Scientist: The target is the crossover junction endodeoxyribonuclease RuvC from Candidatus Omnitrophota, and the binder is a 65-residue minibinder.

Target sequence: MLILGIDPGLHVTGYGLIEADRHGFTIKKSGFIKTRIKDELPKRLLQIHGELAEILDRHKPDALVLEKLYAHYKHPLTASLLGHARGVICMLAEEKKVAFFEYPATRVKQVTTGHGHASKEQVQKMIEHMFGAARESFGPVDTTDAISLAVTHALTIRAKL

Starting binder: QNYVSISYRQMAYVLLAFAKENGFISAEAIEAFLKSIEELDDDDDEDDGKSFLDLYAIFLKALAQ

Structure prediction before any mutation:
């Protein structure tokens, strides 16, 4: 089973491609898409679409996984920009006919650390412990959140959670 | 190649160590889970991956109290 986790962001979108089989998990590819802050919104979204489409075409994962969003009233402009990136990714999953899944942050924390109130930092540390990887092995920007989403889906399916 | 892998056996050990480090479980529960992992390690059954996945799920449910 091949699972693509995505941590969307207009400036930085992280991704992690995990193969889950009867023996364990393997990180097949990880990295992120960095858009230029100076570029207009349509150009930044087109870049995200194009680079993710290439990953989907090349690897043909069985599932694409995002974090499920709830209403976020603390930073409405940030939530709007995040929504643009998420919309592109959701549409791309349907376009490429990839099964689409969402998990709330509390579920990701529960599945990865055993503690639904774990911090984002504790989840990141758990992913680093699982794979024994330095930041460079995941790419030049932090991709652990994207990997944590793929791991959550893999465990949900394979461990009947 | 940039492949990084973990077995389900290793994942069970990592979860236990992480729960201990963060104080998520009691010393008695740590000992019980470690014994369960060690018993599976002594088993040469080819289905070890599934057994460690099942144990991982038991750990997660116990921690979710």
């Amino acid at each position: 089973m091949l699972i693509l986790g995505i941590d969307p962001g207009l400036h930085v979108t992280g991704y992690g491609l995990i193969e889950a089989d009867r023996h364990g998990f393997t990180i097949k590819k990880s990295g992120f898409i960095k858009t230029r802050i100076k570029d207009e919104l349509p150009k930044r979204l087109l870049q995200i679409h194009g680079e993710l489409a290439e990953i989907l075409d090349r690897h043909k994962p069985d599932a694409l996984v995002l974090e499920k969003l709830y209403a976020h009233y603390k930073h409405p402009l940030t939530a709007s920009l995040l929504g643009h990136a998420r919309g592109v990714i959701c549409m791309l999953a349907e376009e490429k006919k990839v099964a689409f899944f969402e998990y709330p942050a509390t579920r990701v924390k529960q599945v990865t650390t055993g503690h639904g109130h774990a911090s984002k930092e504790q989840v990141q540390k758990m992913i680093e412990h699982m794979f024994g990887a330095a930041r460079e092995s995941f790419g030049p920007v932090d991709t652990t959140d994207a990997i944590s989403l793929a791991v959550t889906h893999a465990l949900t399916i394979r461990a009947k959670l | 190649q940039n492949y990084v892998s973990i077995s389900y056996r290793q994942m069970a050990y990592v979860l236990l160590a992480f729960a201990k480090e963060n104080g998520f479980i009691s010393a008695e529960a740590i000992e019980a889970f470690l014994k369960s992992i060690e018993e599976l390690d002594d088993d040469d059954d080819e289905d070890d991956g599934k057994s460690f996945l099942d144990l991982y799920a038991i750990f997660l449910k116990a921690l979710a109290q």

What is the site like?

Colleague: It includes the target's strand around F25 and I27, plus helical surfaces bearing V111, M126, M130 and L155. All structures and effects on binding here are computed, not measured. Each trial is compared with the baseline, the best design so far.

Scientist: Would the Y8H+F24M variant bind less well than the starting design?

Colleague: Yes, far less well, by prediction. Binder Y8 lies along target R22 to F25 and hydrogen-bonds to R158 and the backbones of D21 and H23, while binder F24 rests on target H115. Histidine may not span tyrosine's contacts, but the variant has no reliable placement, and either mutation could be responsible.

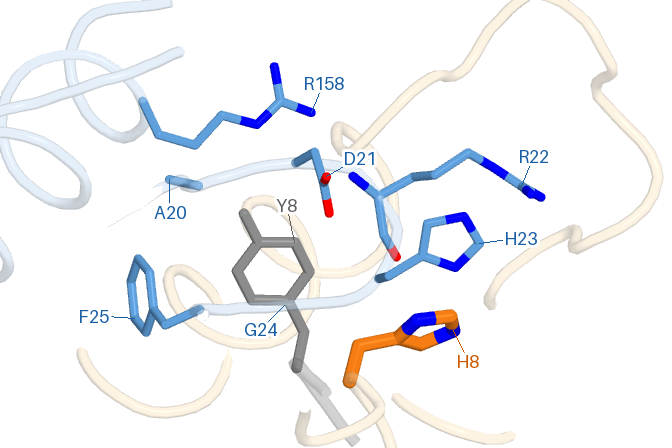
Y8H beside target D21, H23 and R158, with the old side chain gray, the new one orange and target residues blue. Only one of the repeated predictions is pictured each time, with dashes for its possible hydrogen bonds; the description keeps to bonds found in a majority of the models.

Scientist: Does Y8S+V14Y retain less affinity than the baseline?

Colleague: Yes, it is predicted to retain far less, and its binding geometry is uncertain. Serine removes Y8's ring, while tyrosine adds bulk where V14, in the binder's first helix, meets target M126, H129 and M130. A gap, crowding or both could follow.

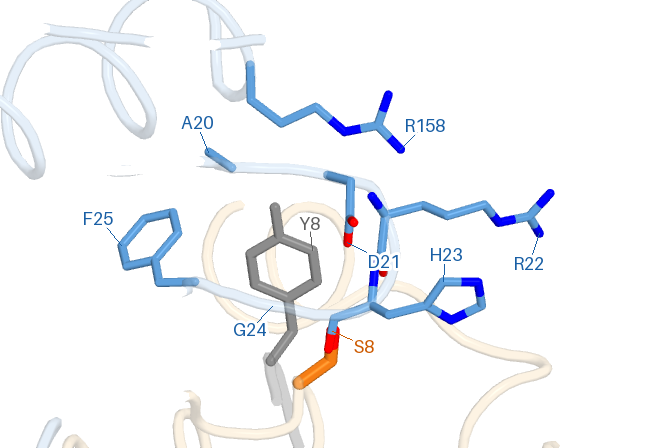
Y8S with target D21, H23 and R158.

Scientist: Does Y8K+V14I reduce affinity?

Colleague: Yes, predicted affinity drops sharply, with no dependable bound structure. Isoleucine is a modest change, whereas lysine replaces an aromatic ring with a positive charge near target R22 and R158. That makes Y8K the likelier cause, though it is not isolated.

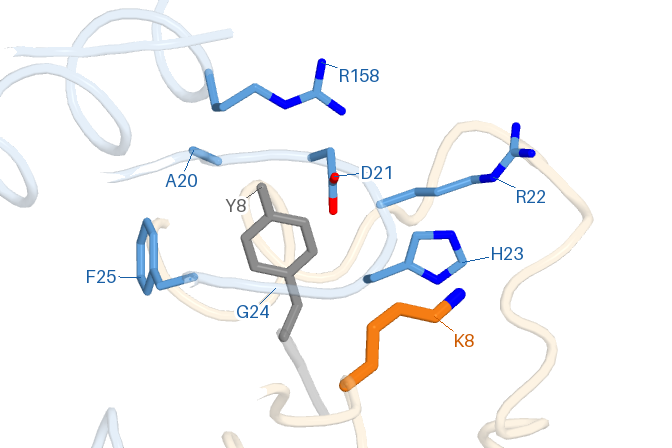
Y8K near target R22, F25 and R158.

Scientist: Does K61E improve complementarity at the interface?

Colleague: No, modelled binding is much worse. K61, in the binder's third helix, only grazes target L161. Glutamate forms a salt bridge with target R107, but binder Y8 loses its hydrogen bond to target R158. The new charge pair may come at the expense of fit elsewhere.

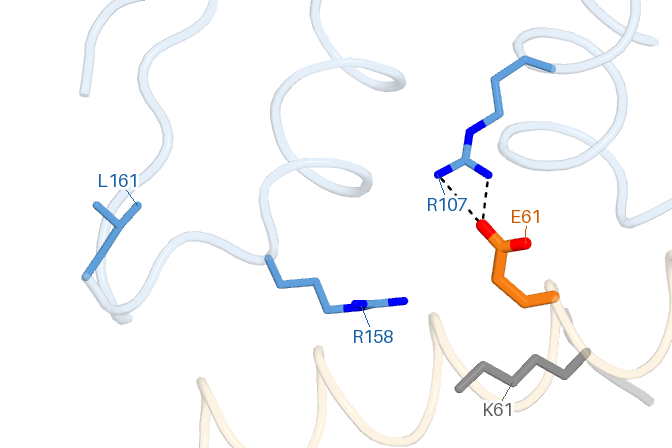
K61E with target R107, R158 and L161.

Scientist: Would S5E bind less well than the baseline?

Colleague: Yes, it is expected to bind far less well. S5, on the binder's strand, touches and hydrogen-bonds to target T26. A longer, charged glutamate may not reproduce that close contact, though there is no trustworthy complex to confirm it.

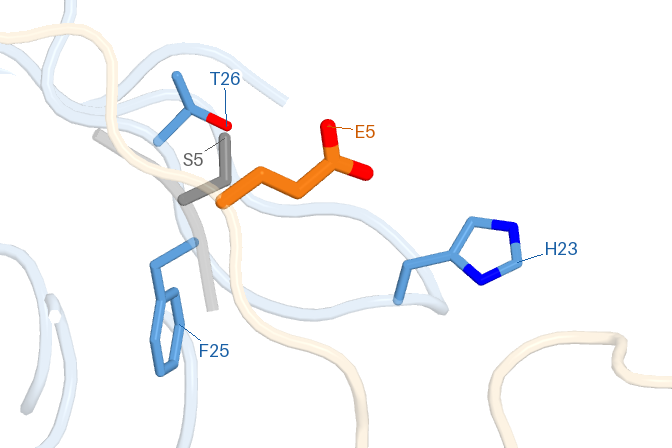
S5E beside target H23, F25 and T26.

Scientist: Does L15M+Y56F retain less affinity?

Colleague: Yes, it retains less in the prediction. Binder residue 15 keeps target M126 but trades T113 for T112 and M130. Binder F56 still meets target L155 without the hydroxyl. Other contacts come and go, including the loss of binder L60 against target V111, so no single cause stands out.

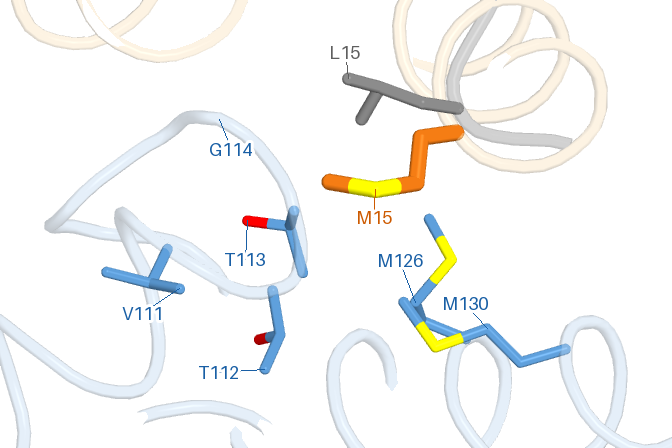
L15M among target T112, T113, M126 and M130.

Scientist: Does S7L reduce affinity?

Colleague: Yes, computed affinity falls greatly, and the binder cannot be placed with confidence. S7, on the binder's strand, only brushes target H23 and G24, so its contacts do not explain the loss. Leucine's bulk might disturb the neighbouring binder Y8.

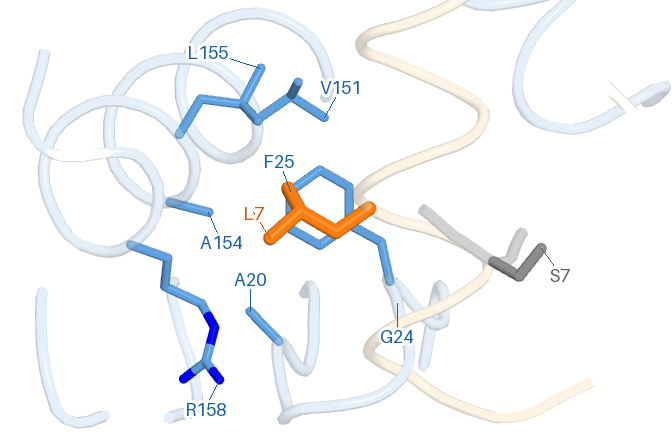
S7L laid onto the earlier design's pose, with target G24, F25, L155 and R158.

Scientist: Does Y56W+A64V improve complementarity?

Colleague: No, predicted binding worsens greatly. Binder V64 gains packing against target Q110, but tryptophan keeps little of Y56's contact with target L155. Binder L60 and L63 also lose target V111 and G114, suggesting that the added bulk unseats the third helix.

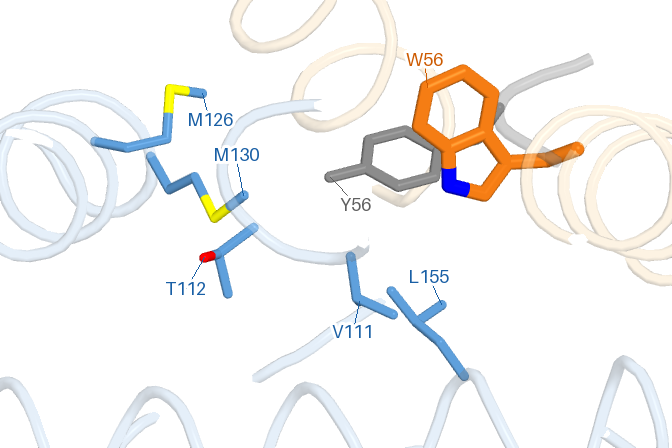
Y56W with target V111, M130 and L155.

Scientist: Would F18Y bind less well?

Colleague: Yes, far less well in the model, with no clear binding arrangement. Binder F18 nestles among target T113, Q122, K125, M126 and H129. Tyrosine adds only a hydroxyl, so this niche may lack room or a hydrogen-bond partner for it.

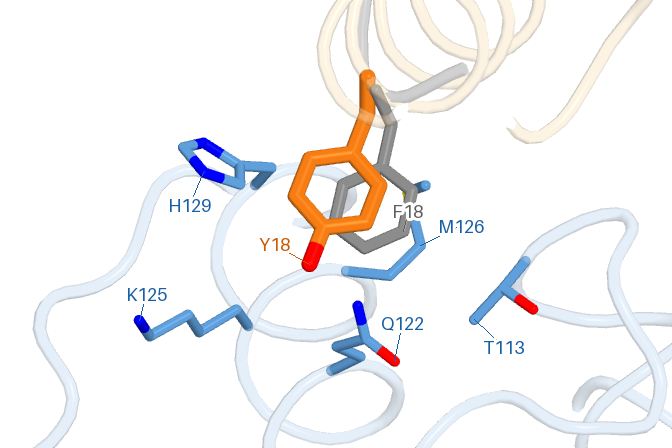
F18Y among target T113, Q122, K125, M126 and H129.

Scientist: Does V4G+V14L retain less affinity than the baseline?

Colleague: No, it is predicted to hold more, and both mutations enter the baseline. Glycine gives up V4's packing against target I27 and F131 but keeps the backbone hydrogen bond to I27. Binder L14 meets target M126, H129 and M130 as valine does, perhaps filling that largely nonpolar patch better. Binder Y56 also gains a hydrogen bond to the target's V111 backbone. Neither mutation can be credited alone.

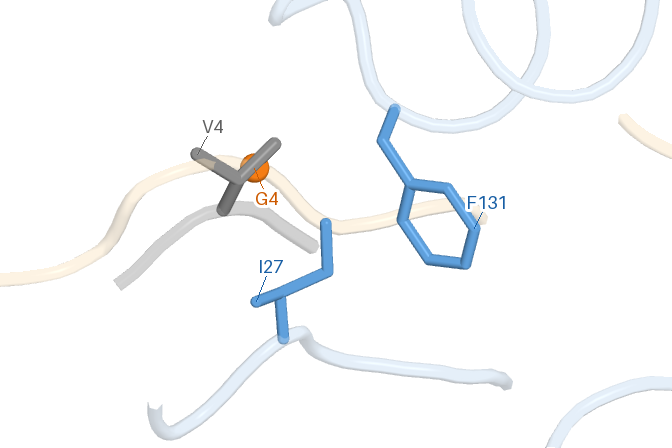
V4G beside target I27 and F131.

Scientist: Does Y8N+Y56K reduce affinity?

Colleague: Yes, the predicted loss is large, and no convincing complex emerges. Both binder tyrosines combine ring packing with hydrogen bonding, Y8 around target D21 to F25 and Y56 at target L155 and V111. Short asparagine and charged lysine probably cannot do both jobs.

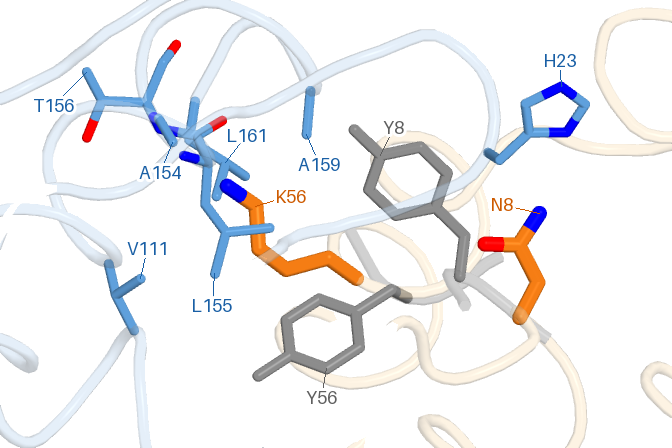
Y8N+Y56K laid onto the earlier design's pose, with target H23, V111 and L155.

Scientist: Does F24W improve complementarity?

Colleague: Yes, predicted binding improves, and F24W joins the baseline. In this binder loop, phenylalanine packs only against target H115, whereas tryptophan also reaches T113, A118 and Q122. The larger ring seems to cover otherwise unused surface. Binder Y8 and F18 also gain packing against target D21 and K125, respectively.

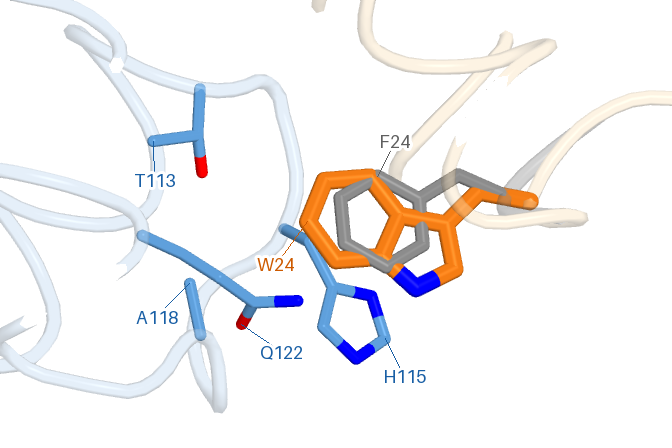
F24W with target T113, H115, A118 and Q122.

Scientist: Would L15H+A57R bind less well than this baseline?

Colleague: Yes, far less well, by prediction. Binder L15 rests on target T113; histidine adds target T112 and M126, with a hydrogen bond to T112's backbone. Binder R57 lies against target A159 and L161, which alanine scarcely reaches. Burying a polar histidine may cost more than these contacts repay, and binder L60 loses target V111.

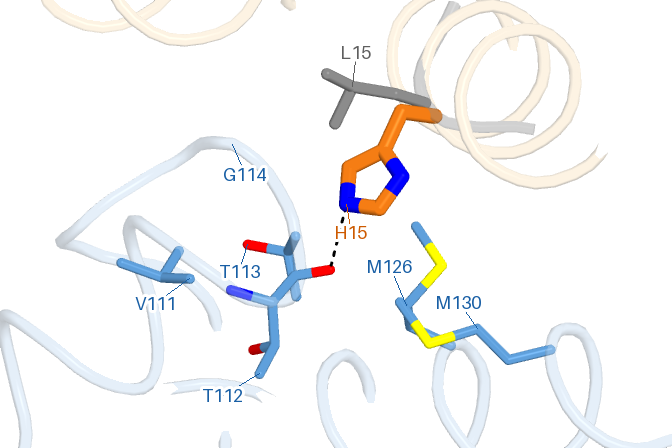
L15H near target T112, T113 and M126.

Scientist: Does S5K+L15H retain less affinity?

Colleague: Yes, its computed affinity is much lower. Binder K5 packs against target T26, which serine now only skims, and H15 again bonds to target T112. However, binder G4 and Y56 lose their hydrogen bonds to the target backbone. Both L15H variants fare poorly, which casts suspicion on histidine without isolating it.

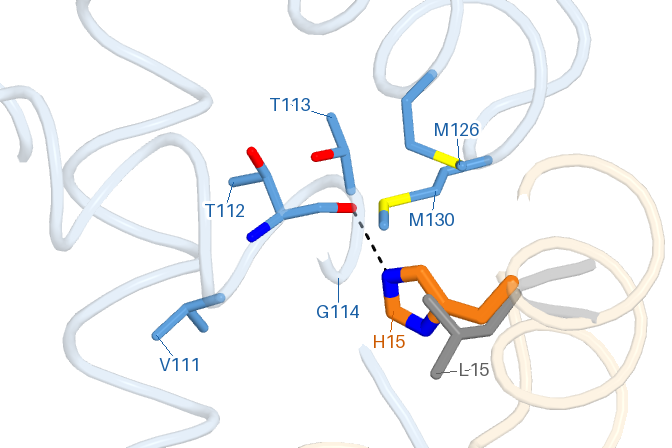
L15H with target V111, T112, T113 and M126.

Scientist: Does N22G+Y56G reduce affinity?

Colleague: Yes, a steep drop is predicted, with the binder's position unresolved. The glycines remove the side chains that link binder N22 to target Q122 and binder Y56 to target V111 and L155. They may also destabilize both binder helices involved.

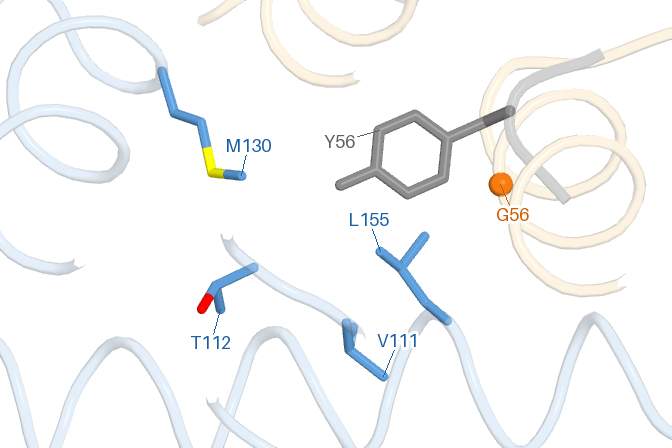
Y56G with target V111 and L155.

Scientist: Does I6V+M11F improve complementarity?

Colleague: No, modelled binding worsens. Binder V6 keeps isoleucine's backbone hydrogen bond to target F25 and its packing against F25, M130 and F131. Binder residue 11 keeps target L155 but exchanges F25 for M126 and M130. The smaller valine or rigid phenylalanine may fit less snugly, though the contacts do not settle it.

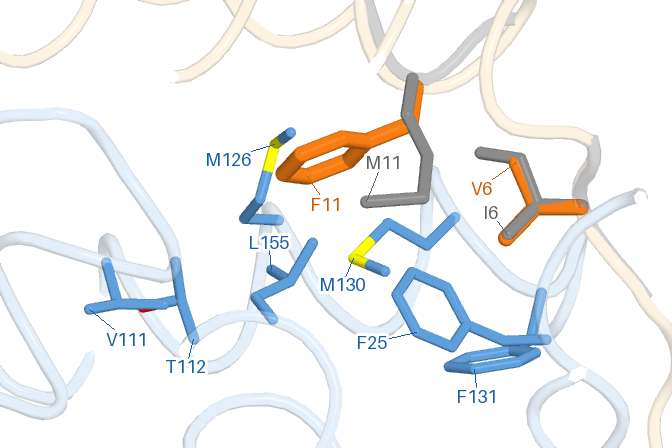
I6V+M11F among target F25, M126, M130, F131 and L155.

Scientist: Would I6L+L60F bind less well?

Colleague: Yes, much weaker binding is expected, with no reliable bound structure. Leucine changes the branching where binder I6 meets target F25, M130 and F131, and phenylalanine adds bulk where binder L60 meets target V111 and L161. Both remain hydrophobic, so shape probably matters at one position or both.

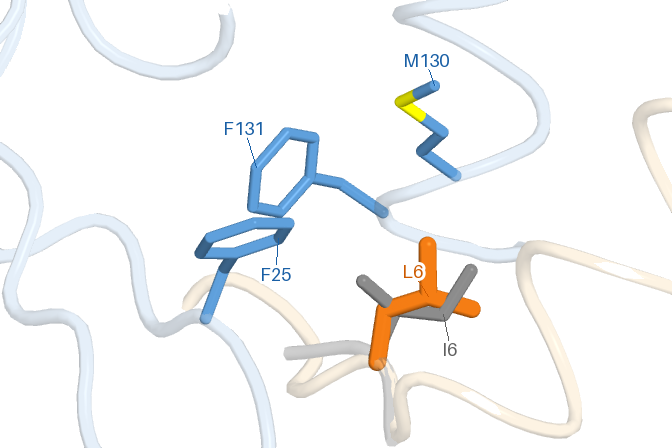
I6L beside target F25, M130 and F131.

Scientist: Does L14K+E46D retain less affinity?

Colleague: Yes, far less is predicted. Binder K14 keeps target H129 and hydrogen-bonds to its backbone, but loses leucine's packing against M126 and M130. Binder D46 makes a backbone hydrogen bond with target R22, where glutamate has no steady contact. Uncovering the methionines plausibly outweighs these polar gains.

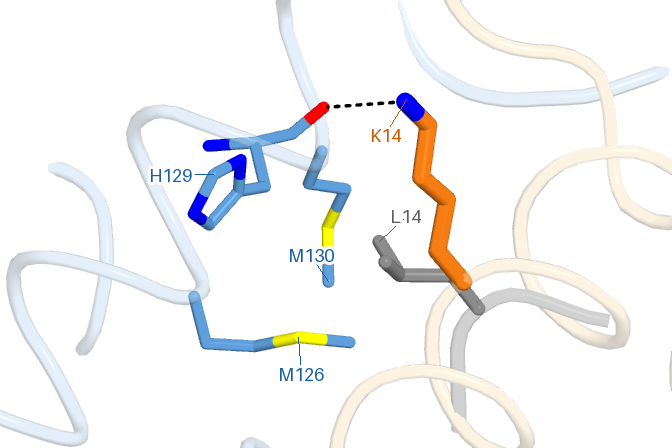
L14K with target M126, H129 and M130.

Scientist: Which design is best overall?

Colleague: The one carrying V4G+V14L+F24W, which has a confidently modelled interface and is predicted to bind better than the start.

Its sequence: QNYGSISYRQMAYLLLAFAKENGWISAEAIEAFLKSIEELDDDDDEDDGKSFLDLYAIFLKALAQ

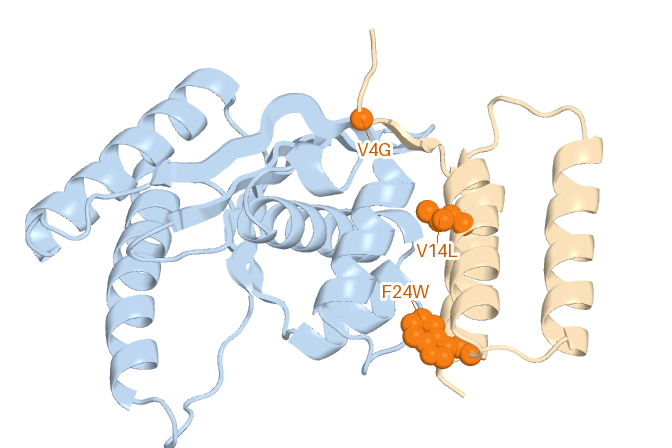
The whole final complex, with the target pale blue, the binder pale orange and side chains that differ from the start as orange spheres.

Scientist: What does this target want from a binder?

Colleague: The predictions favor backbone pairing from binder positions 4 and 6 to target I27 and F25, with no side chain required at 4. They favor well-fitted nonpolar side chains on the binder: I6 and M11 at target F25, L14 over target M126 and M130, L15 at target T113, and L60 at target V111.

Among the binder's aromatics, they favor tyrosines at 8 and 56 for packing plus hydrogen bonding, phenylalanine over tyrosine at 18, and tryptophan at 24, the only gain traced to a single mutation. They argue against S5E, S7L and K61E and, less certainly because those mutations come in pairs, against polar residues at 14 or 15 and extra bulk along the third helix. An added hydrogen bond or salt bridge is not expected to help if it disrupts the fit already there.